# Shaping a nanobody against a bacterial OsmC family protein

The surface this nanobody covers is a largely hydrophobic patch on a bacterial OsmC family protein, formed by a helical face, a neighbouring strand and the loops beside them. Every structure and every effect on binding described here is computed, not measured.

Target sequence: MHQIVVKYEGDLRTRARHLQSGNEIVTDAPIDNHGKGEAFSPTDLASAALASCILTIMGIVGERGGMELKGTRAEVTKDMSPNPRRISSIHVKIYFKIKSR

Starting nanobody (VHH) sequence: EVQLAESGGGLVEPGGSLRLSCAASGRNSTILIMGWGRQAPGKQRELVATINTDGSAIYVDSVKGRFTISRDNAKNTVYLQMNSLKPEDTAVYYCNAIYVGTGLSPSDSWGQGTQVTVSS

The two are predicted to dock like this:
């Protein structure tokens, strides 16, 4: 049984559907790879997924440990290499919510 | 994958101080967040302090002003300075790390624990 179905919709765009929930994600190729840059690129999505997984694990540890971590954010940068085009590294910077005095 | 080794626990009188240390090791892992939790007998483990790579930290209210978390990123080591200790602080203290392992696989680890006993 498939958990996710991804369809190529033309114009270098895809639509992924999470079958259990019905939620969808749309991708668009980046401008530097013949797309229009109007949504997450597939490699942007992969990079964001890493950050989301890190934050989710942090959330699980916090919830189980009774610590309020809501508002934590991550800034994500991917590095691409040519020949072949590939992700060479993903940089994830995490920021706890800034506390007022 | 990431292995954590705590030290520095012991027996101390109320009002006393202890400094805990925890060294993290593990090849091909990037450690992002480190922290300290504690578990008293018959209770659930709770976090007491968490620290980011930039040194920013979050504390639970019960330890604010008494405990200070710090880290040495070059040594992948986290510390907990515990001052003004109370009998309520008696627990096994565990080190925690949130990291990215091989295959870009995020995970968390807990150490074996070190006993802290505050007794009058």
């Amino acid at each position: 049984m498939h958990q996710i179905v991804v369809k190529y919709e033309g114009d270098l765009r895809t639509r992924a559907r999470h079958l259990q929930s019905g939620n969808e994600i749309v991708t668009d190729a980046p401008i530097d790879n013949h797309g229009k840059g109007e949504a997450f690129s597939p490699t942007d999505l992969a990079s964001a997924a890493l950050a989301s997984c890190i934050l989710t694990i942090m959330g699980i540890v916090g919830e189980r440990g009774g610590m309020e971590l809501k508002g934590t954010r991550a800034e994500v940068t991917k590095d691409m290499s040519p020949n072949p085009r590939r992700i060479s590294s993903i940089h994830v910077k995490i920021y706890f919510k800034i506390k007022s005095r | 994958e990431v292995q954590l080794a705590e030290s520095g626990g012991g027996l101390v009188e109320p009002g006393g101080s202890l400094r805990l240390s925890c060294a993290a090791s593990g090849r091909n892992s990037t450690i992002l967040i480190m922290g300290w939790g504690r578990q008293a007998p018959g209770k659930q483990r709770e976090l007491v302090a968490t620290i980011n790579t930039d040194g920013s930290a979050i504390y639970v209210d019960s330890v604010k002003g008494r405990f200070t978390i710090s880290r040495d990123n070059a040594k992948n080591t986290v510390y907990l300075q515990m001052n003004s200790l109370k009998p309520e602080d008696t627990a096994v203290y565990y080190c925690n790390a949130i990291y990215v392992g091989t295959g870009l696989s995020p995970s968390d680890s807990w150490g074996q624990g070190t006993q802290v006993t505050v007794s009058s």

Residues are numbered sequentially along each chain, without an antibody numbering scheme. Each mutant is built on and compared with the baseline, the best design so far, and substitutions are always in the binder.

## 1. What does Pro106→Ile do?

The model finds this mutant less likely to bind, and the baseline stays. In CDR3, Pro106 rests on the target's helix at Leu50, Cys53 and Ile54. Isoleucine keeps those contacts and adds target Ile57, but the binder's Asp108 loses its own contact with that residue. The bulkier side chain may displace a neighbour, cancelling what it gains.

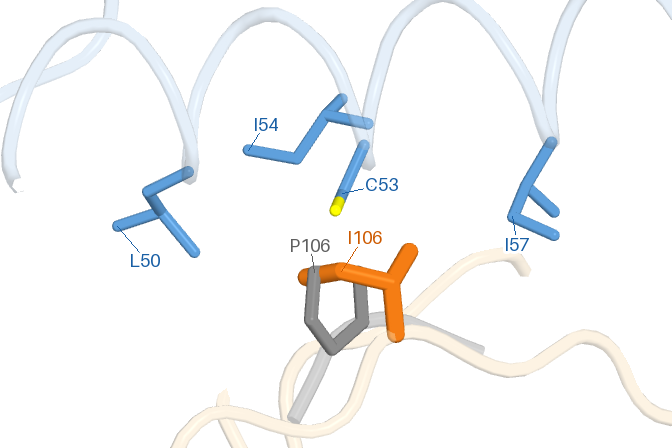
Pro106→Ile beside target Leu50, Cys53, Ile54 and Ile57, with the old side chain gray, the new one orange and the target's residues blue. Only one of the repeated predictions is pictured each time, with dashes for its possible hydrogen bonds; the text follows the consensus of the predictions, so the two can differ.

## 2. How does Thr50→Tyr + Ile58→Lys + Ser107→Leu fare?

Binding becomes far less likely, by the model. In the baseline, CDR2's Thr50 and Ile58 both lie against target Met67 and Phe96, while CDR3's Ser107 grazes target Ile57. The mutant has no reliable placement on the target. A large ring and a charge may suit that greasy patch poorly, though no single substitution can be blamed.

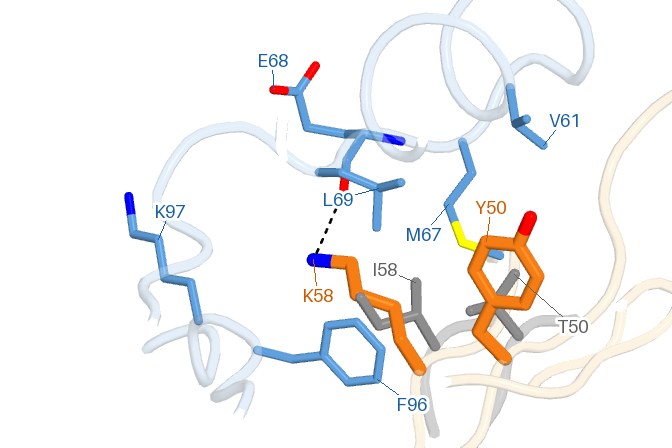
Thr50→Tyr and Ile58→Lys near target Met67, Leu69 and Phe96.

## 3. What comes of Val100→Ile + Pro106→Ser + Asp108→Glu?

These CDR3 substitutions lower the predicted chance of binding. Ile100 keeps valine's contacts with target Leu50 and Ile54 and adds Val92, but Ser106 lets go of target Leu50, and Glu108 of target Val61. Binder Leu32, Ile98 and Leu104 gain contacts too, so touching more of the target need not mean fitting it better.

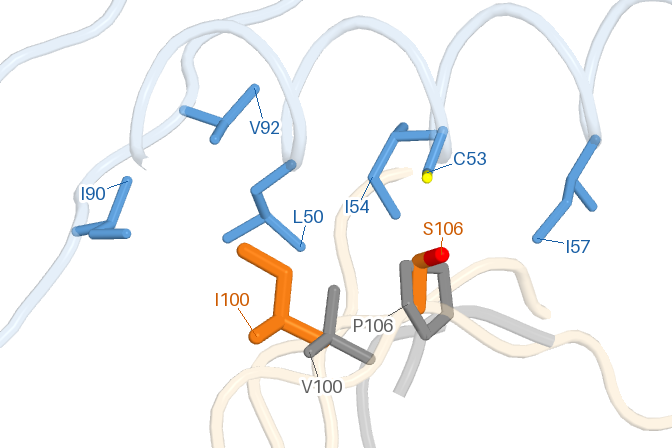
Val100→Ile and Pro106→Ser with target Leu50, Cys53, Ile54 and Val92.

## 4. What happens with Thr50→Arg + Ile58→Phe + Asp108→Ile?

The modelled likelihood of binding drops sharply. Thr50 and Ile58 normally cover target Met67 and Phe96, and Asp108 lies on target Ile57 and Val61, but the mutant cannot be positioned with confidence. Arginine's long, charged side chain is a plausible misfit on a nonpolar patch, although the three effects cannot be separated.

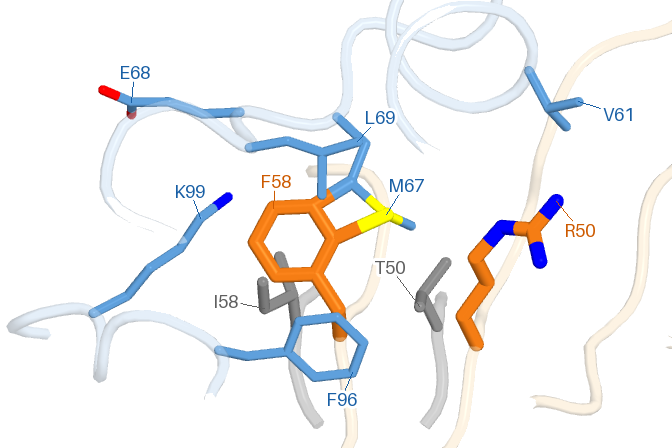
Thr50→Arg and Ile58→Phe near target Met67, Leu69 and Phe96.

## 5. What is the effect of Ile33→Ser?

This mutant is predicted to be far less likely to bind. Ile33, in CDR1, bridges Met58 on the target's helix, Ile94 on its strand and Phe96 just beyond. With serine, no dependable complex emerges. A small polar side chain probably leaves this hydrophobic junction unfilled, which suggests that Ile33 is an anchor.

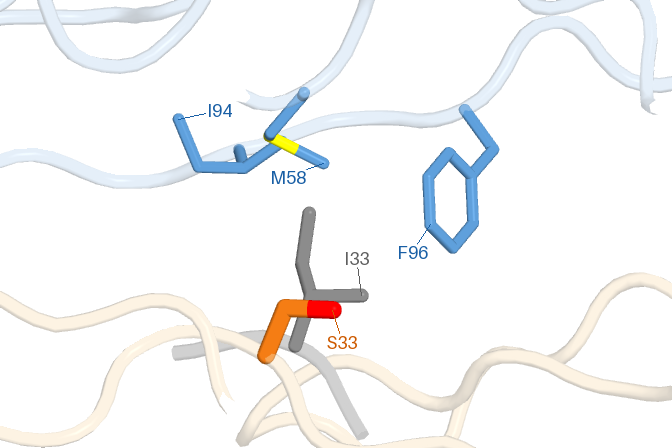
Ile33→Ser among target Met58, Ile94 and Phe96.

## 6. Where does Thr50→Ile + Asp54→Phe + Pro106→Ala lead?

By the model, this mutant is more likely to bind, and it becomes the baseline with all three substitutions. Ile50 keeps threonine's contacts with target Met67 and Phe96 and extends to Leu69. Also in CDR2, Phe54 settles against target Tyr95, where aspartate had no lasting partner. Ala106 holds target Cys53 and Ile54 but loses Leu50, and binder Leu32 picks up target Val92.

Added hydrophobic packing from CDR2 is a reasonable explanation, but this mutant alone cannot divide the credit.

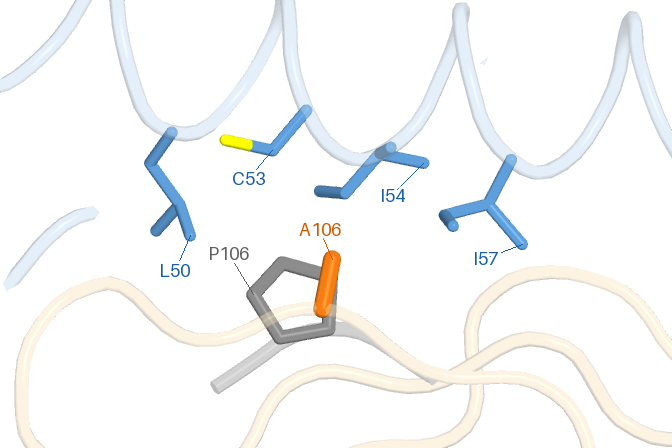
Pro106→Ala beside target Leu50, Cys53, Ile54 and Ile57.

## 7. What does Ser56→Asn bring?

The predicted chance of binding is about the same, so Ser56 stays. This CDR2 serine only brushes target Phe96, whereas asparagine packs against it and hydrogen-bonds to its backbone. The new bond may do little more than replace one made with water.

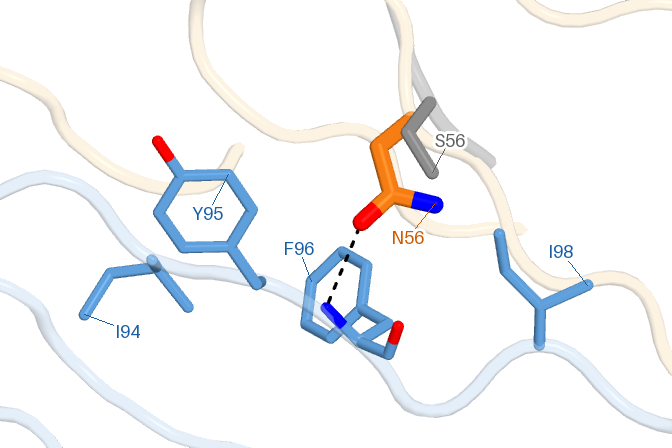
Ser56→Asn near target Ile94, Tyr95 and Phe96.

## 8. How does Ile50→Ala + Ile51→Leu + Asn52→Lys turn out?

The model rates this CDR2 mutant far less likely to bind. Ala50 loses isoleucine's contacts with target Met67, Leu69 and Phe96, and Leu51 loses a faint touch on Phe96. Lys52, like asparagine, packs on target Phe96 and hydrogen-bonds to the backbone of Ile94.

Elsewhere, binder Leu32, Ile33 and Phe54 part from target Val92, Ile94 and Tyr95 respectively. Packing along the strand seems to loosen, with the responsibility unresolved among the three substitutions.

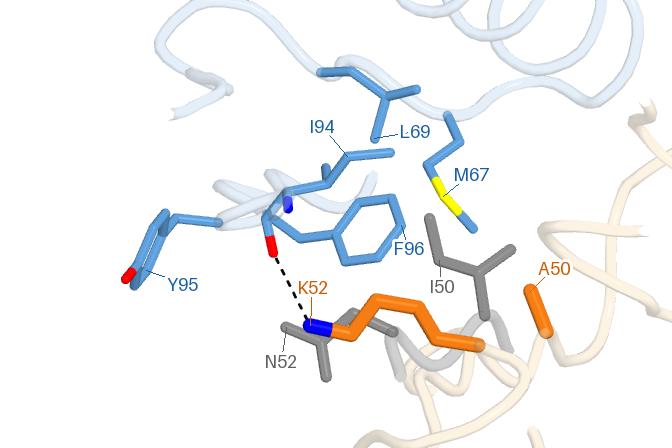
Ile50→Ala and Asn52→Lys with target Met67, Leu69, Ile94 and Phe96.

## 9. What does Ile58→Phe do on its own?

It makes binding less likely in the model. The CDR2 phenylalanine keeps isoleucine's contacts with target Met67 and Phe96 and adds Leu69, so the contacts do not explain the decline. A rigid ring may simply fit here less comfortably than a branched aliphatic chain.

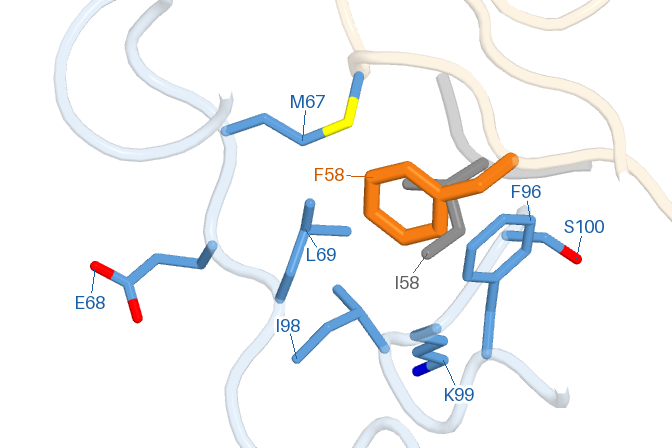
Ile58→Phe near target Met67, Leu69 and Phe96.

## 10. What follows from Ile50→Leu + Phe54→Trp + Val100→Ile?

The computed prospect of binding falls, and the baseline stands. Leu50 and Ile100 touch the same target residues as their predecessors, while Trp54 spreads from target Tyr95 onto Lys93 and Ile94. Binder Ile58 gains target Leu69, but binder Asn52 no longer packs on target Phe96. Even conservative hydrophobic swaps may disturb the fit, though the cause is not isolated.

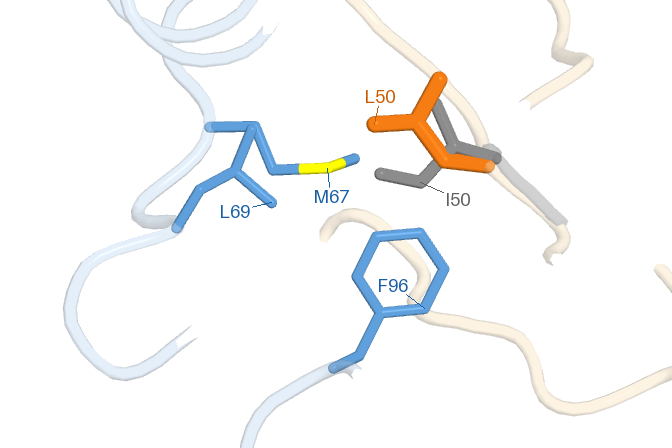
Ile50→Leu among target Met67, Leu69 and Phe96.

## 11. What happens on reversal with Ala106→Pro?

The model sees little difference in the likelihood of binding, and alanine is kept. Proline regains target Leu50 alongside Cys53 and Ile54, with no evident benefit. Either compact residue appears to suit this spot, which points to the CDR2 substitutions as the source of mutant 6's gain.

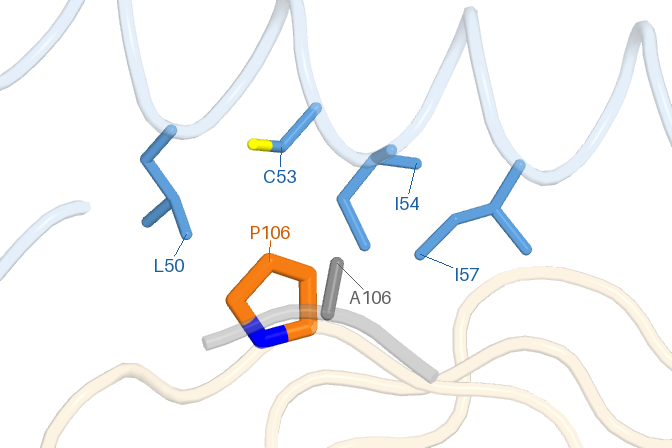
Ala106→Pro beside target Leu50, Cys53, Ile54 and Ile57.

## 12. How does Phe54→Val fare?

With valine, the nanobody is predicted to be less likely to bind. Phenylalanine lies against target Tyr95, while valine makes no persistent contact. Hydrophobicity alone seems insufficient at this CDR2 position, which probably needs the reach and flat face of a ring.

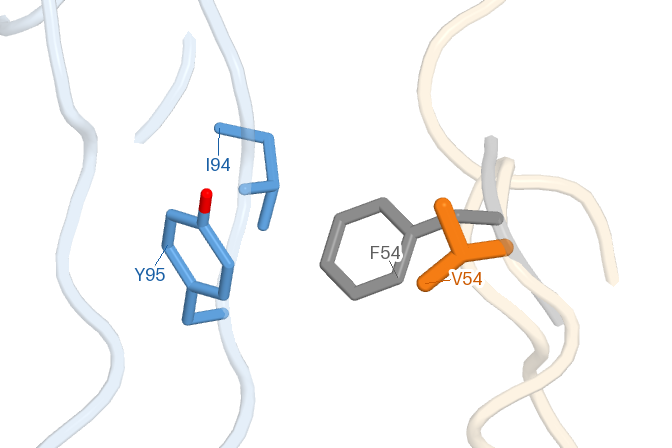
Phe54→Val near target Ile94 and Tyr95.

## 13. What is the effect of Ser107→Thr?

The modelled chance of binding is essentially unchanged, and serine remains. Both CDR3 side chains only skim target Ile57, so the added methyl group apparently finds little to pack against.

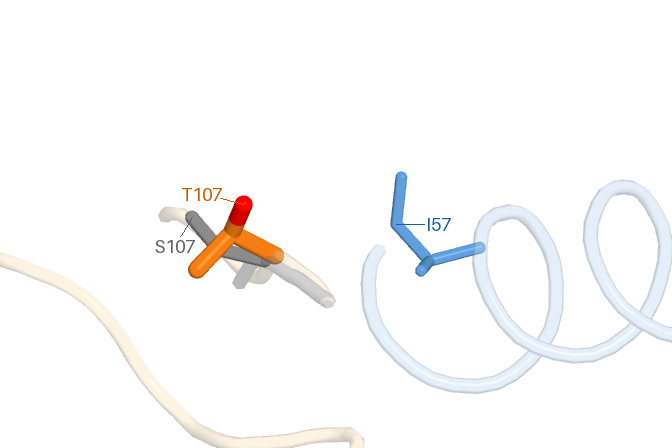
Ser107→Thr next to target Ile57.

## 14. What comes of Ile33→Tyr?

Binding is less likely, according to the model. Tyrosine retains target Met58 and Phe96 but loses Ile94, and binder Leu32 slips off target Val92. Taken with the serine mutant, this suggests that the junction needs a hydrophobic side chain of moderate size, which a bulky phenol replaces only in part.

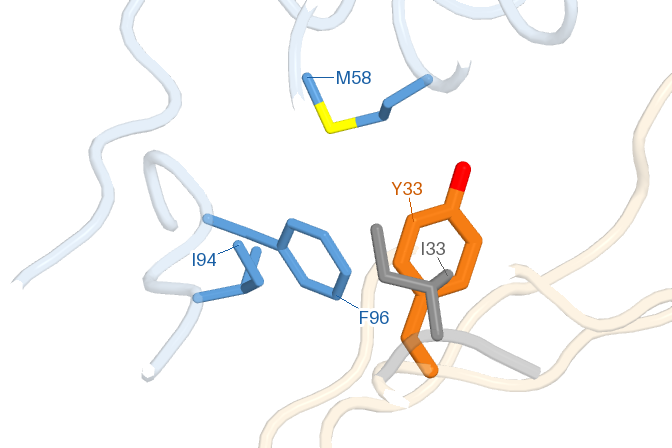
Ile33→Tyr among target Met58, Ile94 and Phe96.

## 15. What does Ile51→Trp do?

The model judges this mutant less likely to bind. Either side chain at this CDR2 position scarcely meets target Phe96, and the differences appear elsewhere. Binder Leu32, Phe54 and Ile58 lose target Val92, Tyr95 and Met67 respectively, while binder Ile58 gains target Ile98 and binder Leu104 gains target Ala46. Position 51 usually faces into a nanobody's core, so tryptophan may shift the loop from behind.

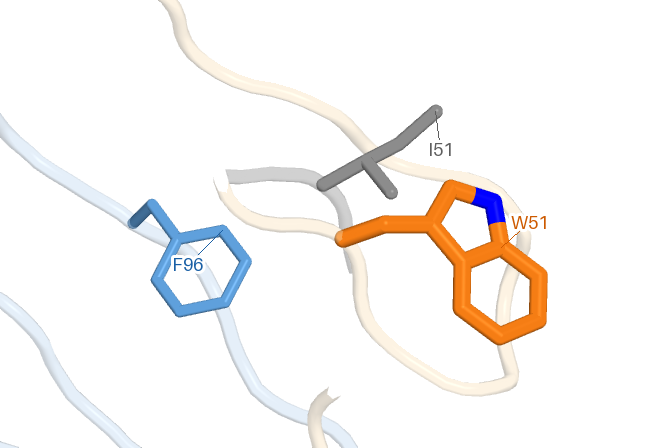
Ile51→Trp near target Phe96.

## 16. How does Leu32→Lys turn out?

The predicted likelihood of binding rises, and Lys32 joins the baseline. In CDR1, leucine packs against target Ile54 and Val92. Lysine still lies on Ile54 but now hydrogen-bonds to the backbone of Val92. Its long hydrocarbon stem probably preserves the packing while its amino tip satisfies a carbonyl on the strand.

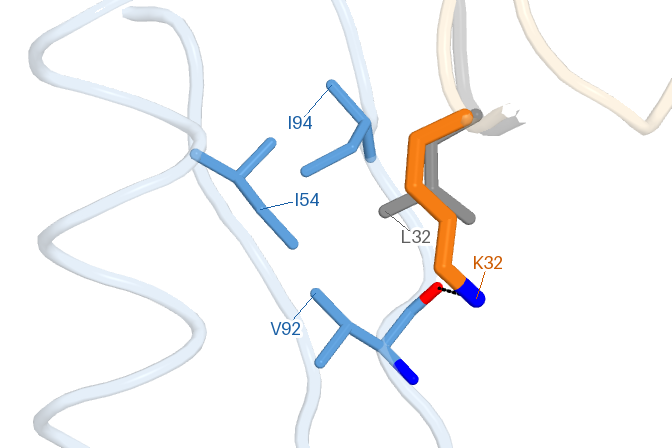
Leu32→Lys with target Ile54, Val92 and Ile94.

## 17. What happens with Asn52→Arg + Ile98→Val + Ala106→Met?

This mutant is much less likely to bind, by the model, and is set aside. In the baseline, Asn52 hydrogen-bonds to the backbone of target Ile94 and packs on Phe96. In CDR3, Ile98 covers target Ile57, Met58 and Val61, and Ala106 meets target Cys53, Ile54 and Ile57.

No trustworthy arrangement is found for the mutant. Crowding at binder positions 52 and 106, or thinner packing at 98, could each contribute.

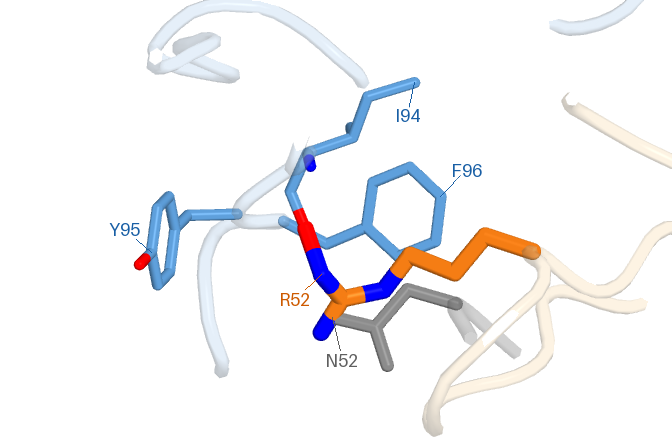
Asn52→Arg near target Ile94, Tyr95 and Phe96.

## 18. What does Asn52→Tyr bring?

The computed chance of binding falls steeply, so asparagine stays. Tyrosine packs on target Lys93, Ile94 and Phe96, and its hydrogen bond goes to the backbone of Val92 instead of Ile94. Binder Lys32 loses its own bond to that Val92 backbone, and binder Phe54 leaves target Tyr95. The larger residue appears to displace the very interactions that came with the earlier gains.

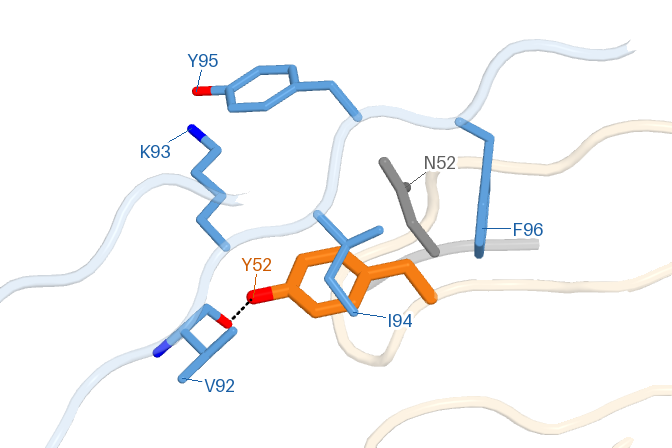
Asn52→Tyr along target Val92, Lys93, Ile94, Tyr95 and Phe96.

## The resulting design

The best design is mutant 16, which carries Leu32→Lys + Thr50→Ile + Asp54→Phe + Pro106→Ala. The model finds it far more likely to bind than the starting nanobody, with moderate confidence in the interface.

Final sequence: EVQLAESGGGLVEPGGSLRLSCAASGRNSTIKIMGWGRQAPGKQRELVAIINTFGSAIYVDSVKGRFTISRDNAKNTVYLQMNSLKPEDTAVYYCNAIYVGTGLSASDSWGQGTQVTVSS

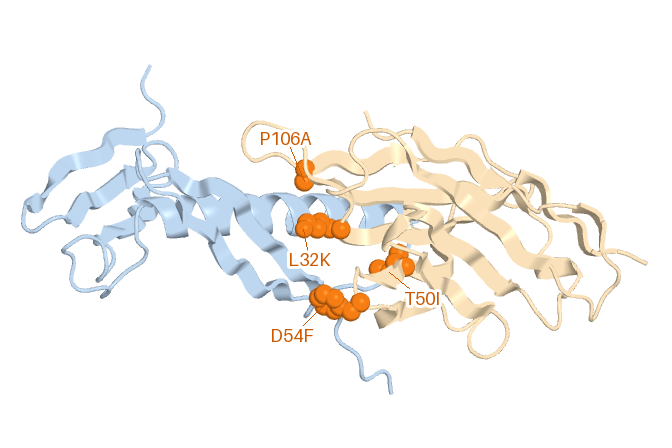
The whole final complex, with the target pale blue, the binder pale orange and the side chains that differ from the start as orange spheres.

## What this target wants from a binder

The predictions favor a hydrophobic centre of medium-sized, branched side chains. Binder Ile33 fills the junction of target Met58, Ile94 and Phe96, while binder Ile50 and Ile58 cover target Met67 and Phe96. The framework's Leu47, never varied, packs nearby and makes a backbone hydrogen bond with target Gly65.

Along the target's strand, they favor lysine at binder position 32 for the Val92 backbone, a compact asparagine at 52 for the Ile94 backbone, and phenylalanine at 54 against Tyr95. Over the helix, binder Ile98, Val100 and Asp108 supply packing, though none was varied alone, and position 106 does best with alanine or proline. Positions 56 and 107 accept the modest substitutions tried without predicted gain.

The predictions disfavor shrinking binder Ile33 or Phe54, and placing aromatic rings at binder positions 33, 51, 52 or 58. Charges at 50, 52 or 58 also look unpromising, although they appear only in combinations. An added contact is no guarantee of a predicted gain, especially when it costs a neighbouring residue its hold.